The target is a DUF1858 domain-containing protein from Eubacteriales.

Target sequence: MKFNSRTKATEIMNEYPWLLDELIKVDGRFKAAKSPVGKIMLKNATVADICKFAKVDEGTLLENLEKFVKDHENK

Starting nanobody, numbered sequentially along its chain: DVQLVESGGGLVQPGGSLRLSCAASGFTFSDSVMGWFRQAPGKEREFIGAINWDGSRTYYADSEQGRFTISRDNSKNTLYLQMNSLRPEDTAVYYCAKIELDPRNFFNGKLIYYWGQGTLVTVSS

The predicted pose of the binder on its target:
């Protein structure tokens, strides 16, 4: 799928259920998404919301998401 | 220093309503994710919900059944919890919280909470 700042976390996780585990391997901050409070917040969060909360550069995250998906699909 | 002071708790009859306030200072409130928790006697502190910096996103625990509404007024540095249709099981100390991602444990991805002192809500006949 195509990613942008308005893409919802639930859309990404439904399309690519493996992706969160790969993100955690490269950036431990994403482990917060597995916490009870983090899971609840992700139900209504966009890429932009996540990046502001986690203080992550949005362009960098979007680029990495596209790379992870491309690499996984080419296996 | 983060300072959060809850107010508005008290005794209310079942079916009643109550609005809690949380006055914030010591940080840029309009950049923060804020939340409400509660702790009933003998139980673990329970997440109610959270609200992002400008109020455009709210997040409610799955157990929430539409009776509680979180809002904020950034001009007053104040967080609110509107509670309707109160039941005896809502009796608890209610805590305002600032919610952050822990910068010291970057690789662990833990949330940090800054707590107020709490305000007691008692729902009883």
């Amino acid at each position: 799928m195509k990613f942008n700042s308005r893409t919802k976390a639930t859309e990404i996780m439904n399309e690519y259920p493996w992706l969160l585990d790969e993100l955690i391997k490269v950036d431990g901050r994403f482990k917060a998404a597995k916490s009870p409070v983090g899971k609840i917040m992700l139900k209504n969060a966009t890429v932009a919301d996540i990046c502001k909360f986690a203080k992550v550069d949005e362009g960098t995250l979007l680029e990495n998401l596209e790379k992870f998906v491309k690499d996984h699909e080419n296996k | 220093d983060v300072q959060l002071v809850e107010s508005g708790g008290g005794l209310v009859q079942p079916g009643g309503s109550l609005r809690l306030s949380c006055a914030a200072s010591g940080f840029t409130f309009s950049d923060s994710v804020m939340g409400w928790f509660r702790q009933a006697p003998g139980k673990e502190r329970e997440f109610i919900g959270a609200i992002n910096w400008d109020g455009s996103r709210t997040y409610y625990a799955d157990s929430e059944q539409g009776r509680f509404t979180i809002s904020r007024d950034n001009s007053k540095n104040t967080l609110y919890l509107q509670m309707n249709s109160l039941r005896p099981e809502d009796t608890a100390v209610y805590y305002c919280a600032k919610i952050e991602l822990d910068p010291r444990n970057f690789f662990n991805g833990k949330l940090i909470y800054y707590w107020g002192q709490g305000t007691l809500v008692t729902v009883s006949s």

Every structure and outcome here is a computed prediction, not a laboratory measurement.

The first trial makes the edit Y59->M in the binder's CDR2, and as a result much predicted affinity is lost. The tyrosine lies against target M41, N44 and A45, whereas the methionine variant cannot be placed reliably on the target. A flexible chain is probably a poor substitute for a broad, rigid ring. The starting design remains the template, meaning the best design so far, on which each trial is built.

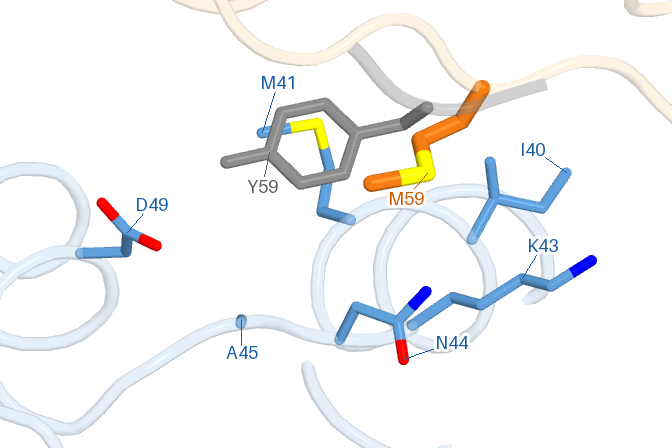
Y59->M near target M41, N44 and A45, with the old side chain in gray, the new one in orange and target residues in blue. Each close-up shows one of several predicted models, with close polar atoms joined by dashes; some don't hold up in repeat predictions, and the text doesn't count them.

The short version for L101->T, in CDR3: far worse predicted binding. Leucine touches target R29, F53 and A54, and with threonine no dependable binding mode emerges. Threonine is shorter and more polar, so it plausibly cannot cover this largely nonpolar patch.

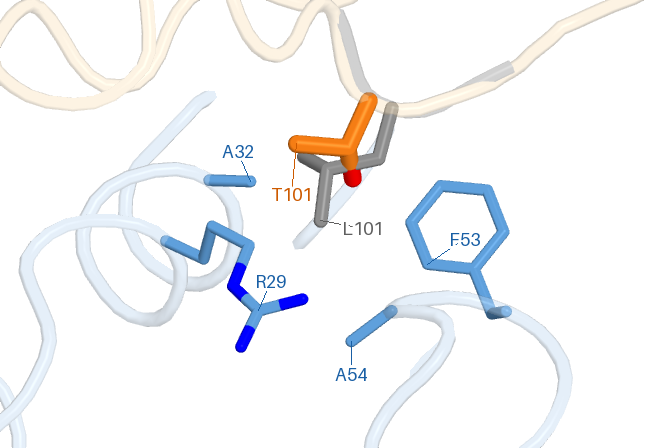
L101->T among target R29, A32, F53 and A54.

After Y59->F in CDR2 and G109->K in CDR3, predicted binding is worse than the template's. Phenylalanine keeps the tyrosine's neighbours. Lysine, however, trades glycine's backbone hydrogen bonds with target G28 and A32 for packing against G28 and R29. Binder F106 also lets go of target R29, and binder W53 of target F53, although binder D31 gains a salt bridge to target K52. The contacts suggest that lysine displaces the loop, but neither edit is tested alone.

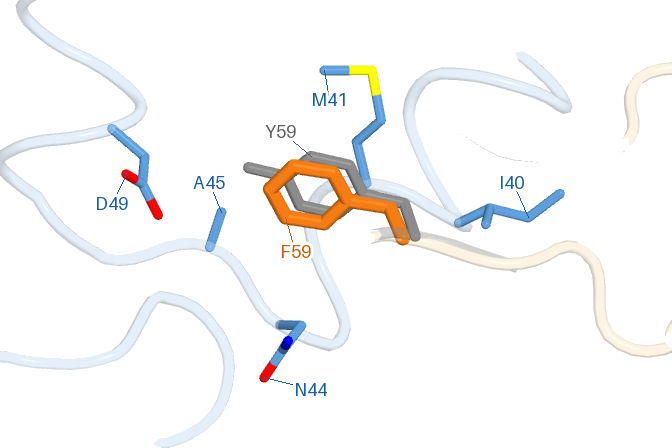
Y59->F beside target M41, N44 and A45.

With Y59->R in CDR2 and N108->F in CDR3, expected affinity drops steeply. Binder N108 only grazes target G28 and K31, while Y59 is well seated. The variant has no trustworthy arrangement to inspect. Putting a charge where a ring covered target M41 may be costly, though the added bulk at 108 could also matter.

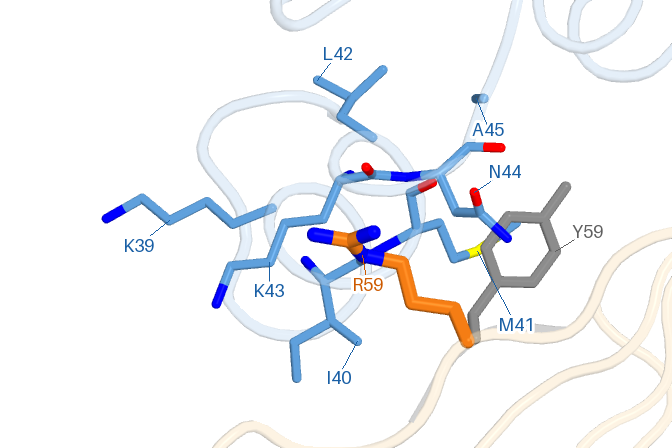
Y59->R laid onto the template's pose, near target M41, K43, N44 and A45.

In short, Y113->F in CDR3 is expected to give better binding. Tyrosine only brushes target V37, whereas phenylalanine settles against it. The two differ by a hydroxyl, which valine's side chain cannot hydrogen-bond, so removing it presumably allows a closer nonpolar fit. This design becomes the template.

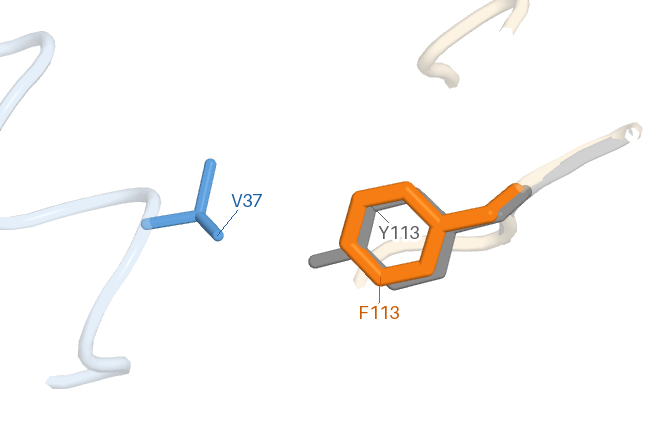
Y113->F next to target V37.

Modelled binding after L111->P and F113->Y, both in CDR3, is far worse than the template's. Binder L111 nestles among target A32, V37 and F53, and the variant finds no convincing placement. Proline has less reach and constrains the backbone, which may compound the cost of undoing the previous edit.

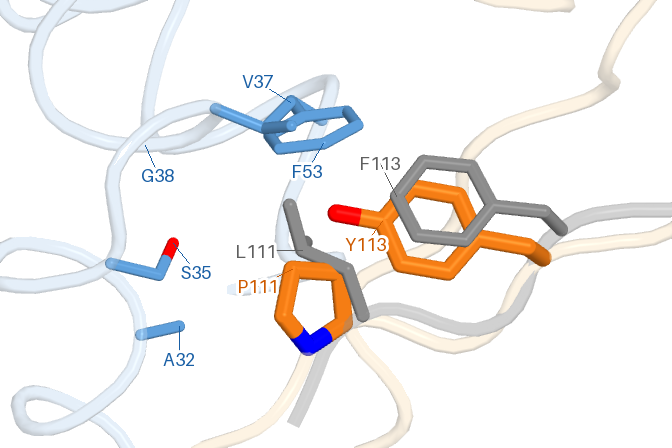
L111->P and F113->Y with target A32, V37 and F53.

As a result of W53->E in CDR2 and L101->Q in CDR3, predicted affinity falls sharply. Binder W53 spreads over target D49, K52 and F53, and binder L101 also reaches F53. The new complex is too uncertain to read. Both edits make hydrophobic positions polar, and glutamate may also repel target D49, but their effects cannot be separated.

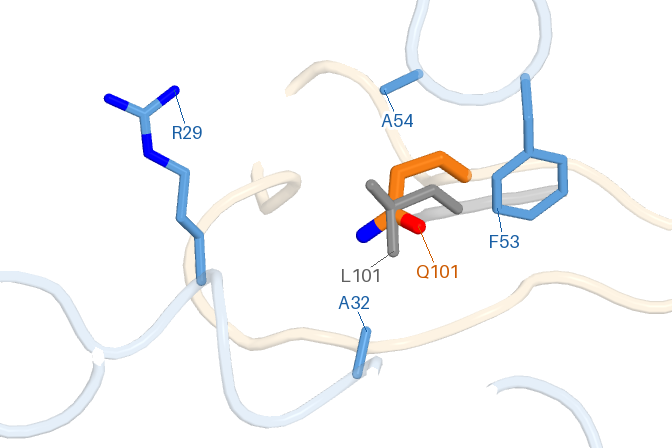
L101->Q facing target R29, F53 and A54.

The short version for V33->P in CDR1 with F106->Y in CDR3: much weaker predicted binding. Proline still touches target F53. Tyrosine keeps the backbone hydrogen bond to target R29 and leans on that residue, but gives up phenylalanine's contacts with target D27 and G28. Binder R57 also stops packing against target N44. These modest shifts do not readily explain so large a loss.

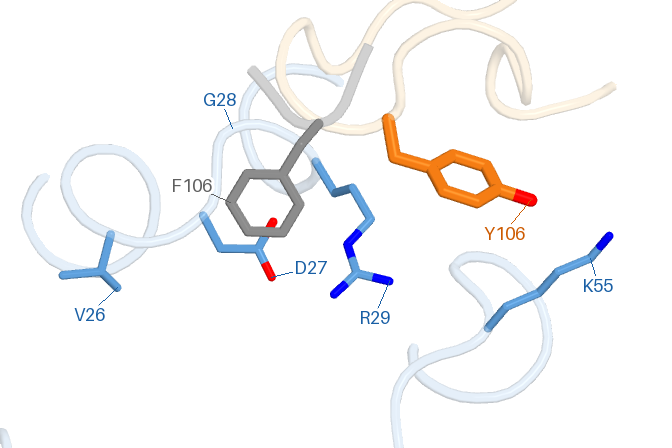
F106->Y alongside target D27, G28 and R29.

Binding after L101->F alone is predicted to be far worse than the template's. The ring keeps leucine's partners and adds target A32, but binder I99 loses its hold on target F53. The larger side chain may crowd its CDR3 neighbour. Taken with the threonine result, this suggests that position 101 needs a particular size and shape as well as nonpolar character.

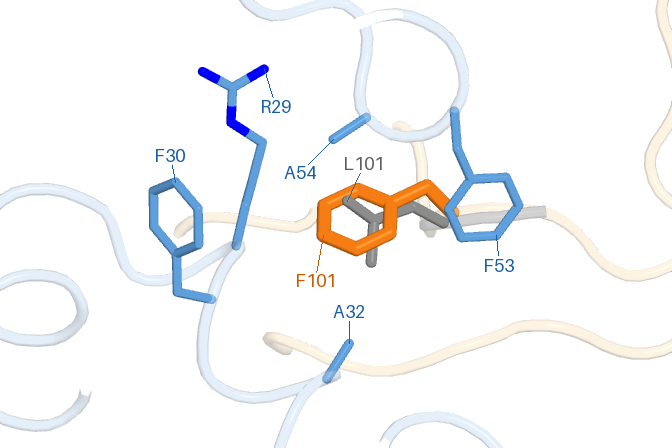
L101->F among target R29, A32, F53 and A54.

With V33->Y in CDR1 and T58->H in CDR2, computed affinity is lost. Tyrosine retains target F53, reaches M41 and hydrogen-bonds to the backbone of D49. Histidine preserves the bond to target N44, which uses the binder's main chain. Meanwhile, binder W53 parts from target F53, and binder R57 swaps packing on target N44 for a hydrogen bond while nearing the positive target K8. The new contacts may not repay this rearrangement.

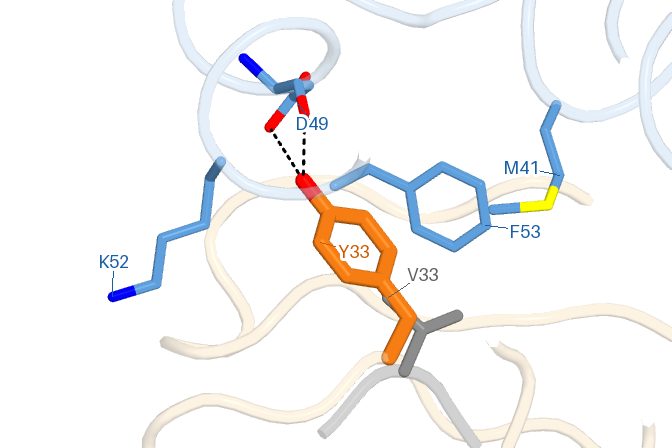
V33->Y near target M41, D49 and F53.

In brief, V33->W in CDR1 with F107->M in CDR3 leaves predicted binding about the same. Tryptophan extends from target F53 to M41, D49 and K52, and methionine exchanges a backbone hydrogen bond to target K31 for packing on D27 and R29. Binder W53 and R57 shift as in the previous trial, and binder F106 loses its backbone bond to target R29. Gains and losses appear to cancel, and neither edit is kept.

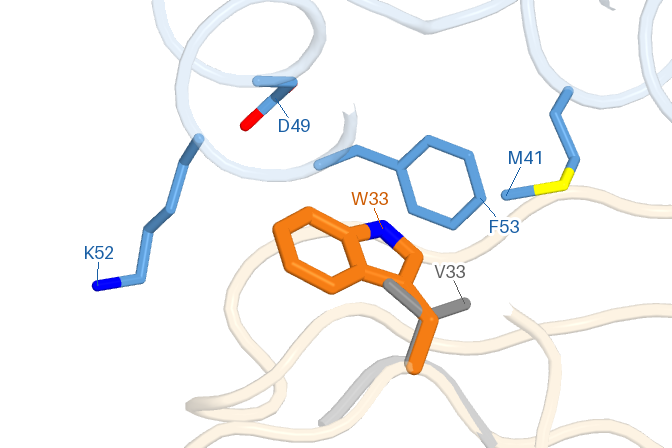
V33->W with target M41, D49, K52 and F53.

After S56->G in CDR2 and R104->E in CDR3, predicted binding is better than the template's. Neither position touches the target consistently, before or after. Binder R57 moves near target K8 and binder F106 loses its backbone bond to target R29, so the contacts do not explain the gain. Glycine might ease a turn, or glutamate might suit a target surface rich in lysine and arginine. Both edits enter the template.

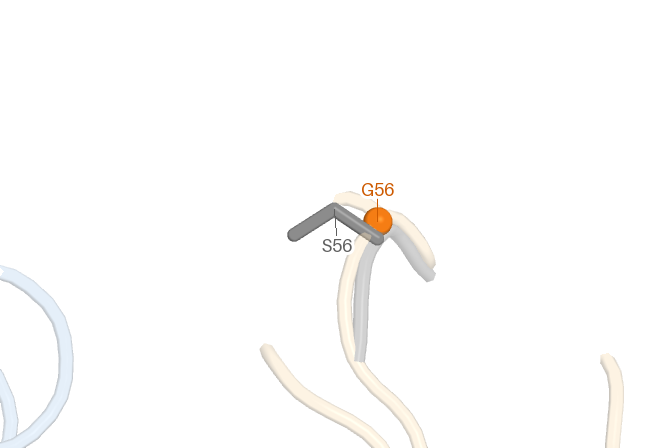
S56->G, with no target residue near enough to draw.

As a result of Y59->D in CDR2 and F106->W in CDR3, a great deal of predicted affinity is lost. Aspartate touches target I40 and M41 but abandons N44 and A45, and the adjacent binder T58 loses its hydrogen bond to target N44. Tryptophan moves its packing from target R29 to D27 and forms backbone bonds with G28 and R29, while binder L101 regains target F53. Losing the ring at 59 is the likelier cause, given the methionine result.

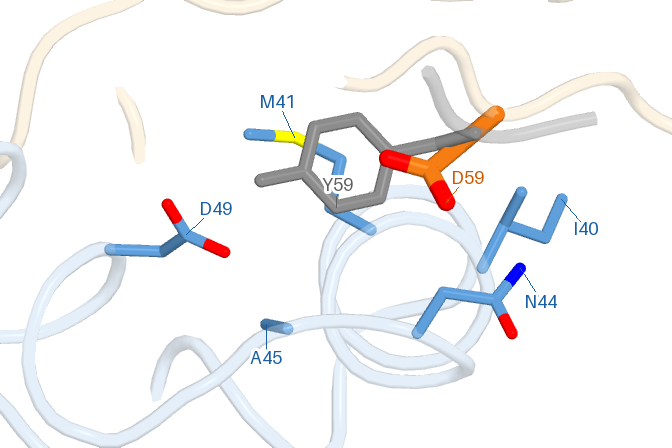
Y59->D beside target I40, M41, N44 and A45.

The short version for R57->E, in CDR2: far worse modelled binding. Arginine rests against target N44 and D49 and forms a salt bridge with the latter, despite the like charge of target K8 nearby. With glutamate, no reliable complex is predicted. Reversing the charge might suit K8, but it probably turns the attraction to D49 into repulsion.

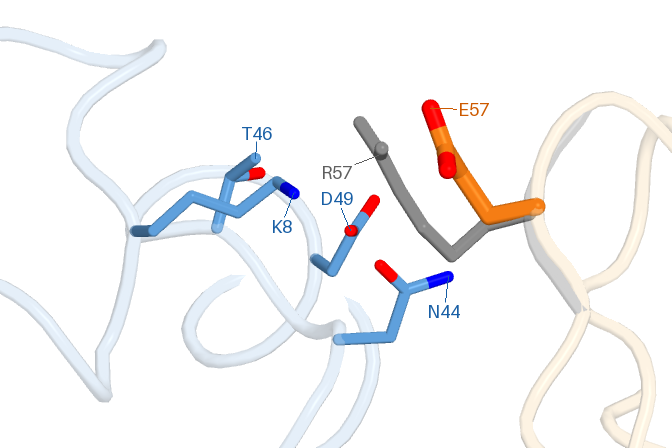
R57->E overlaid on the template's pose, with target K8, N44 and D49.

Expected binding after F106->Y and F113->W, both in CDR3, falls far below the template's. Tyrosine keeps target R29 and adds K55. Tryptophan still meets target V37, but the binder's framework residue F37 no longer does. The bigger ring may disturb the shared packing around that valine, although F106->Y has also appeared in an earlier losing pair and could contribute.

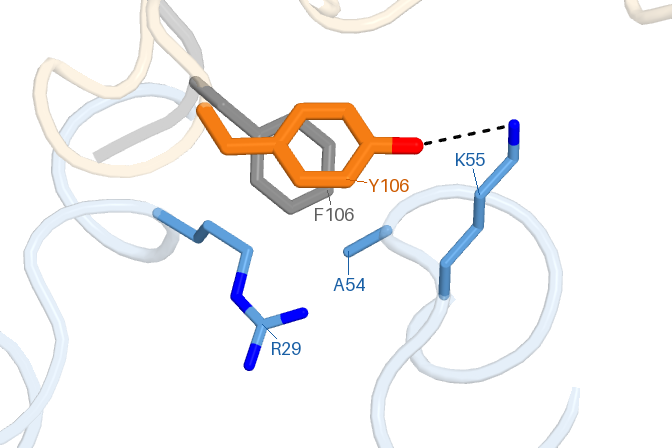
F106->Y near target R29, A54 and K55.

With W53->I in CDR2 and L101->F in CDR3, modelled affinity drops heavily. In the template, these positions cover target D49, K52 and F53, and target R29 and A54, respectively. The variant's placement is unresolved. Isoleucine lacks tryptophan's broad face, but L101->F was already damaging alone, so this trial says little about position 53 itself.

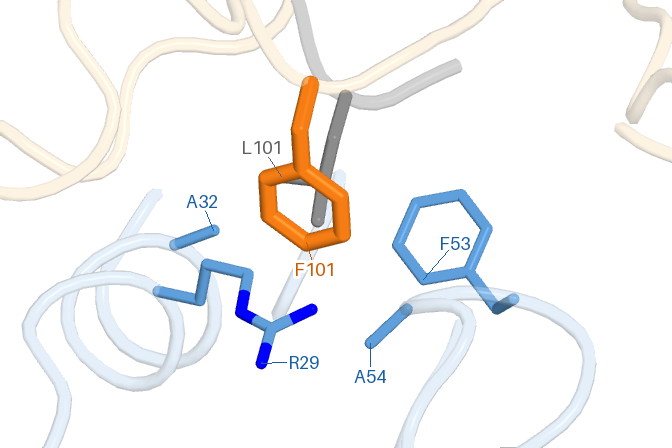
L101->F shown with target R29, A32, F53 and A54.

Put briefly, R57->Y in CDR2 is predicted to give far worse binding. Tyrosine cannot replace arginine's salt bridge to target D49, and the variant has no well-defined position on the target. Since a neutral ring fares badly too, the earlier loss with glutamate probably reflects the missing arginine and not repulsion alone.

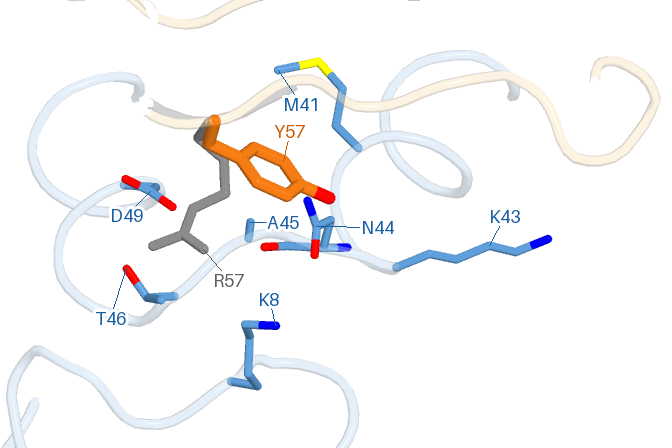
R57->Y laid onto the template's pose, near target K8, N44 and D49.

Computed binding after N52->R in CDR2 and G109->A in CDR3 is far worse than the template's. Binder N52 hydrogen-bonds to target D49, and binder G109 pairs with the backbone of target G28 and A32. No clear binding mode remains. Both edits add bulk where the chains come close, so crowding at either is plausible, even though arginine's charge complements aspartate.

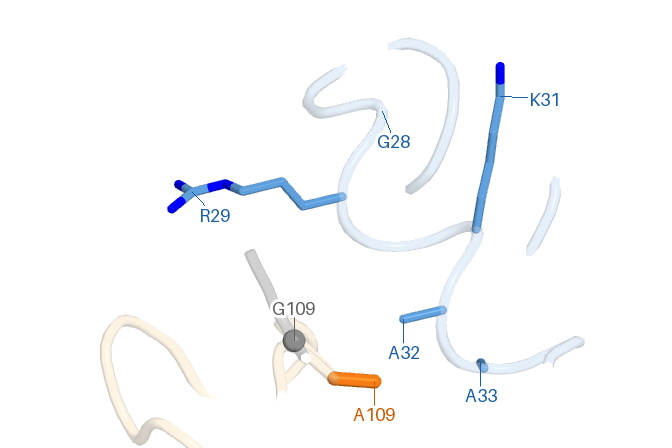
G109->A next to target G28, K31 and A32.

As a result of F107->D, in CDR3, predicted affinity is gained. Phenylalanine leans on target R29. With aspartate, the main chain instead hydrogen-bonds to target K31, and binder F106 recovers its backbone bond with target R29. The loop may sit more comfortably, and a negative charge may suit these basic neighbours, though no salt bridge appears. The edit is kept.

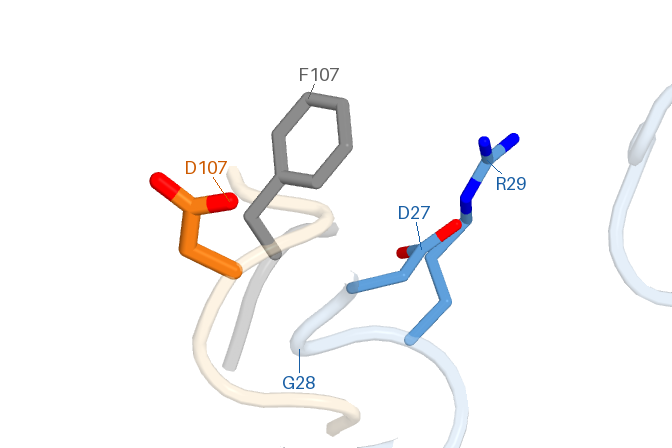
F107->D near target D27, G28 and R29.

This last design is the best overall. It carries S56->G, R104->E, F107->D and Y113->F, its interface is modelled with confidence, and its predicted binding is far better than the starting nanobody's.

Final sequence: DVQLVESGGGLVQPGGSLRLSCAASGFTFSDSVMGWFRQAPGKEREFIGAINWDGGRTYYADSEQGRFTISRDNSKNTLYLQMNSLRPEDTAVYYCAKIELDPENFDNGKLIFYWGQGTLVTVSS

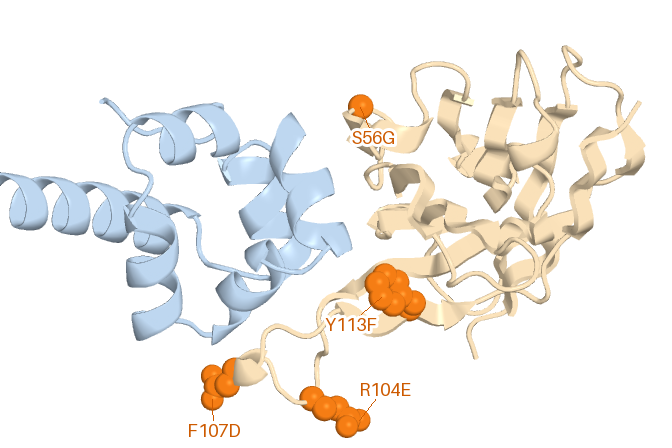
The whole final complex, with the target in pale blue, the binder in pale orange and the side chains that differ from the start as orange spheres.

Against this target, the predictions favor closely fitted nonpolar side chains around target V37 and F53. Binder F37, F47, L111 and F113 surround the valine, with phenylalanine preferred to tyrosine at 113. Binder V33, W53, I99 and L111 meet target F53, and nearby binder position 101 does far better with leucine than with the smaller threonine or the larger phenylalanine.

In CDR2, the predictions favor a tyrosine ring at 59 over target M41, N44 and A45, and an arginine at 57 to pair with target D49, which binder N52 also hydrogen-bonds. In CDR3, binder F106, D107 and G109 use their main chain to bond with target R29, K31 and A32. Aspartate is preferred to phenylalanine at 107, and glycine probably allows the close approach at 109. Glycine at 56 and glutamate at 104 help as a pair, without steady target contact.

The predictions argue against removing the ring at 59 or the positive charge at 57, and against resizing the side chain at 101. Paired edits also suggest, less firmly, avoiding proline, polar replacements and extra bulk at positions that are already well packed. A larger side chain can touch more of the target and still lower predicted affinity, perhaps because it displaces its neighbours.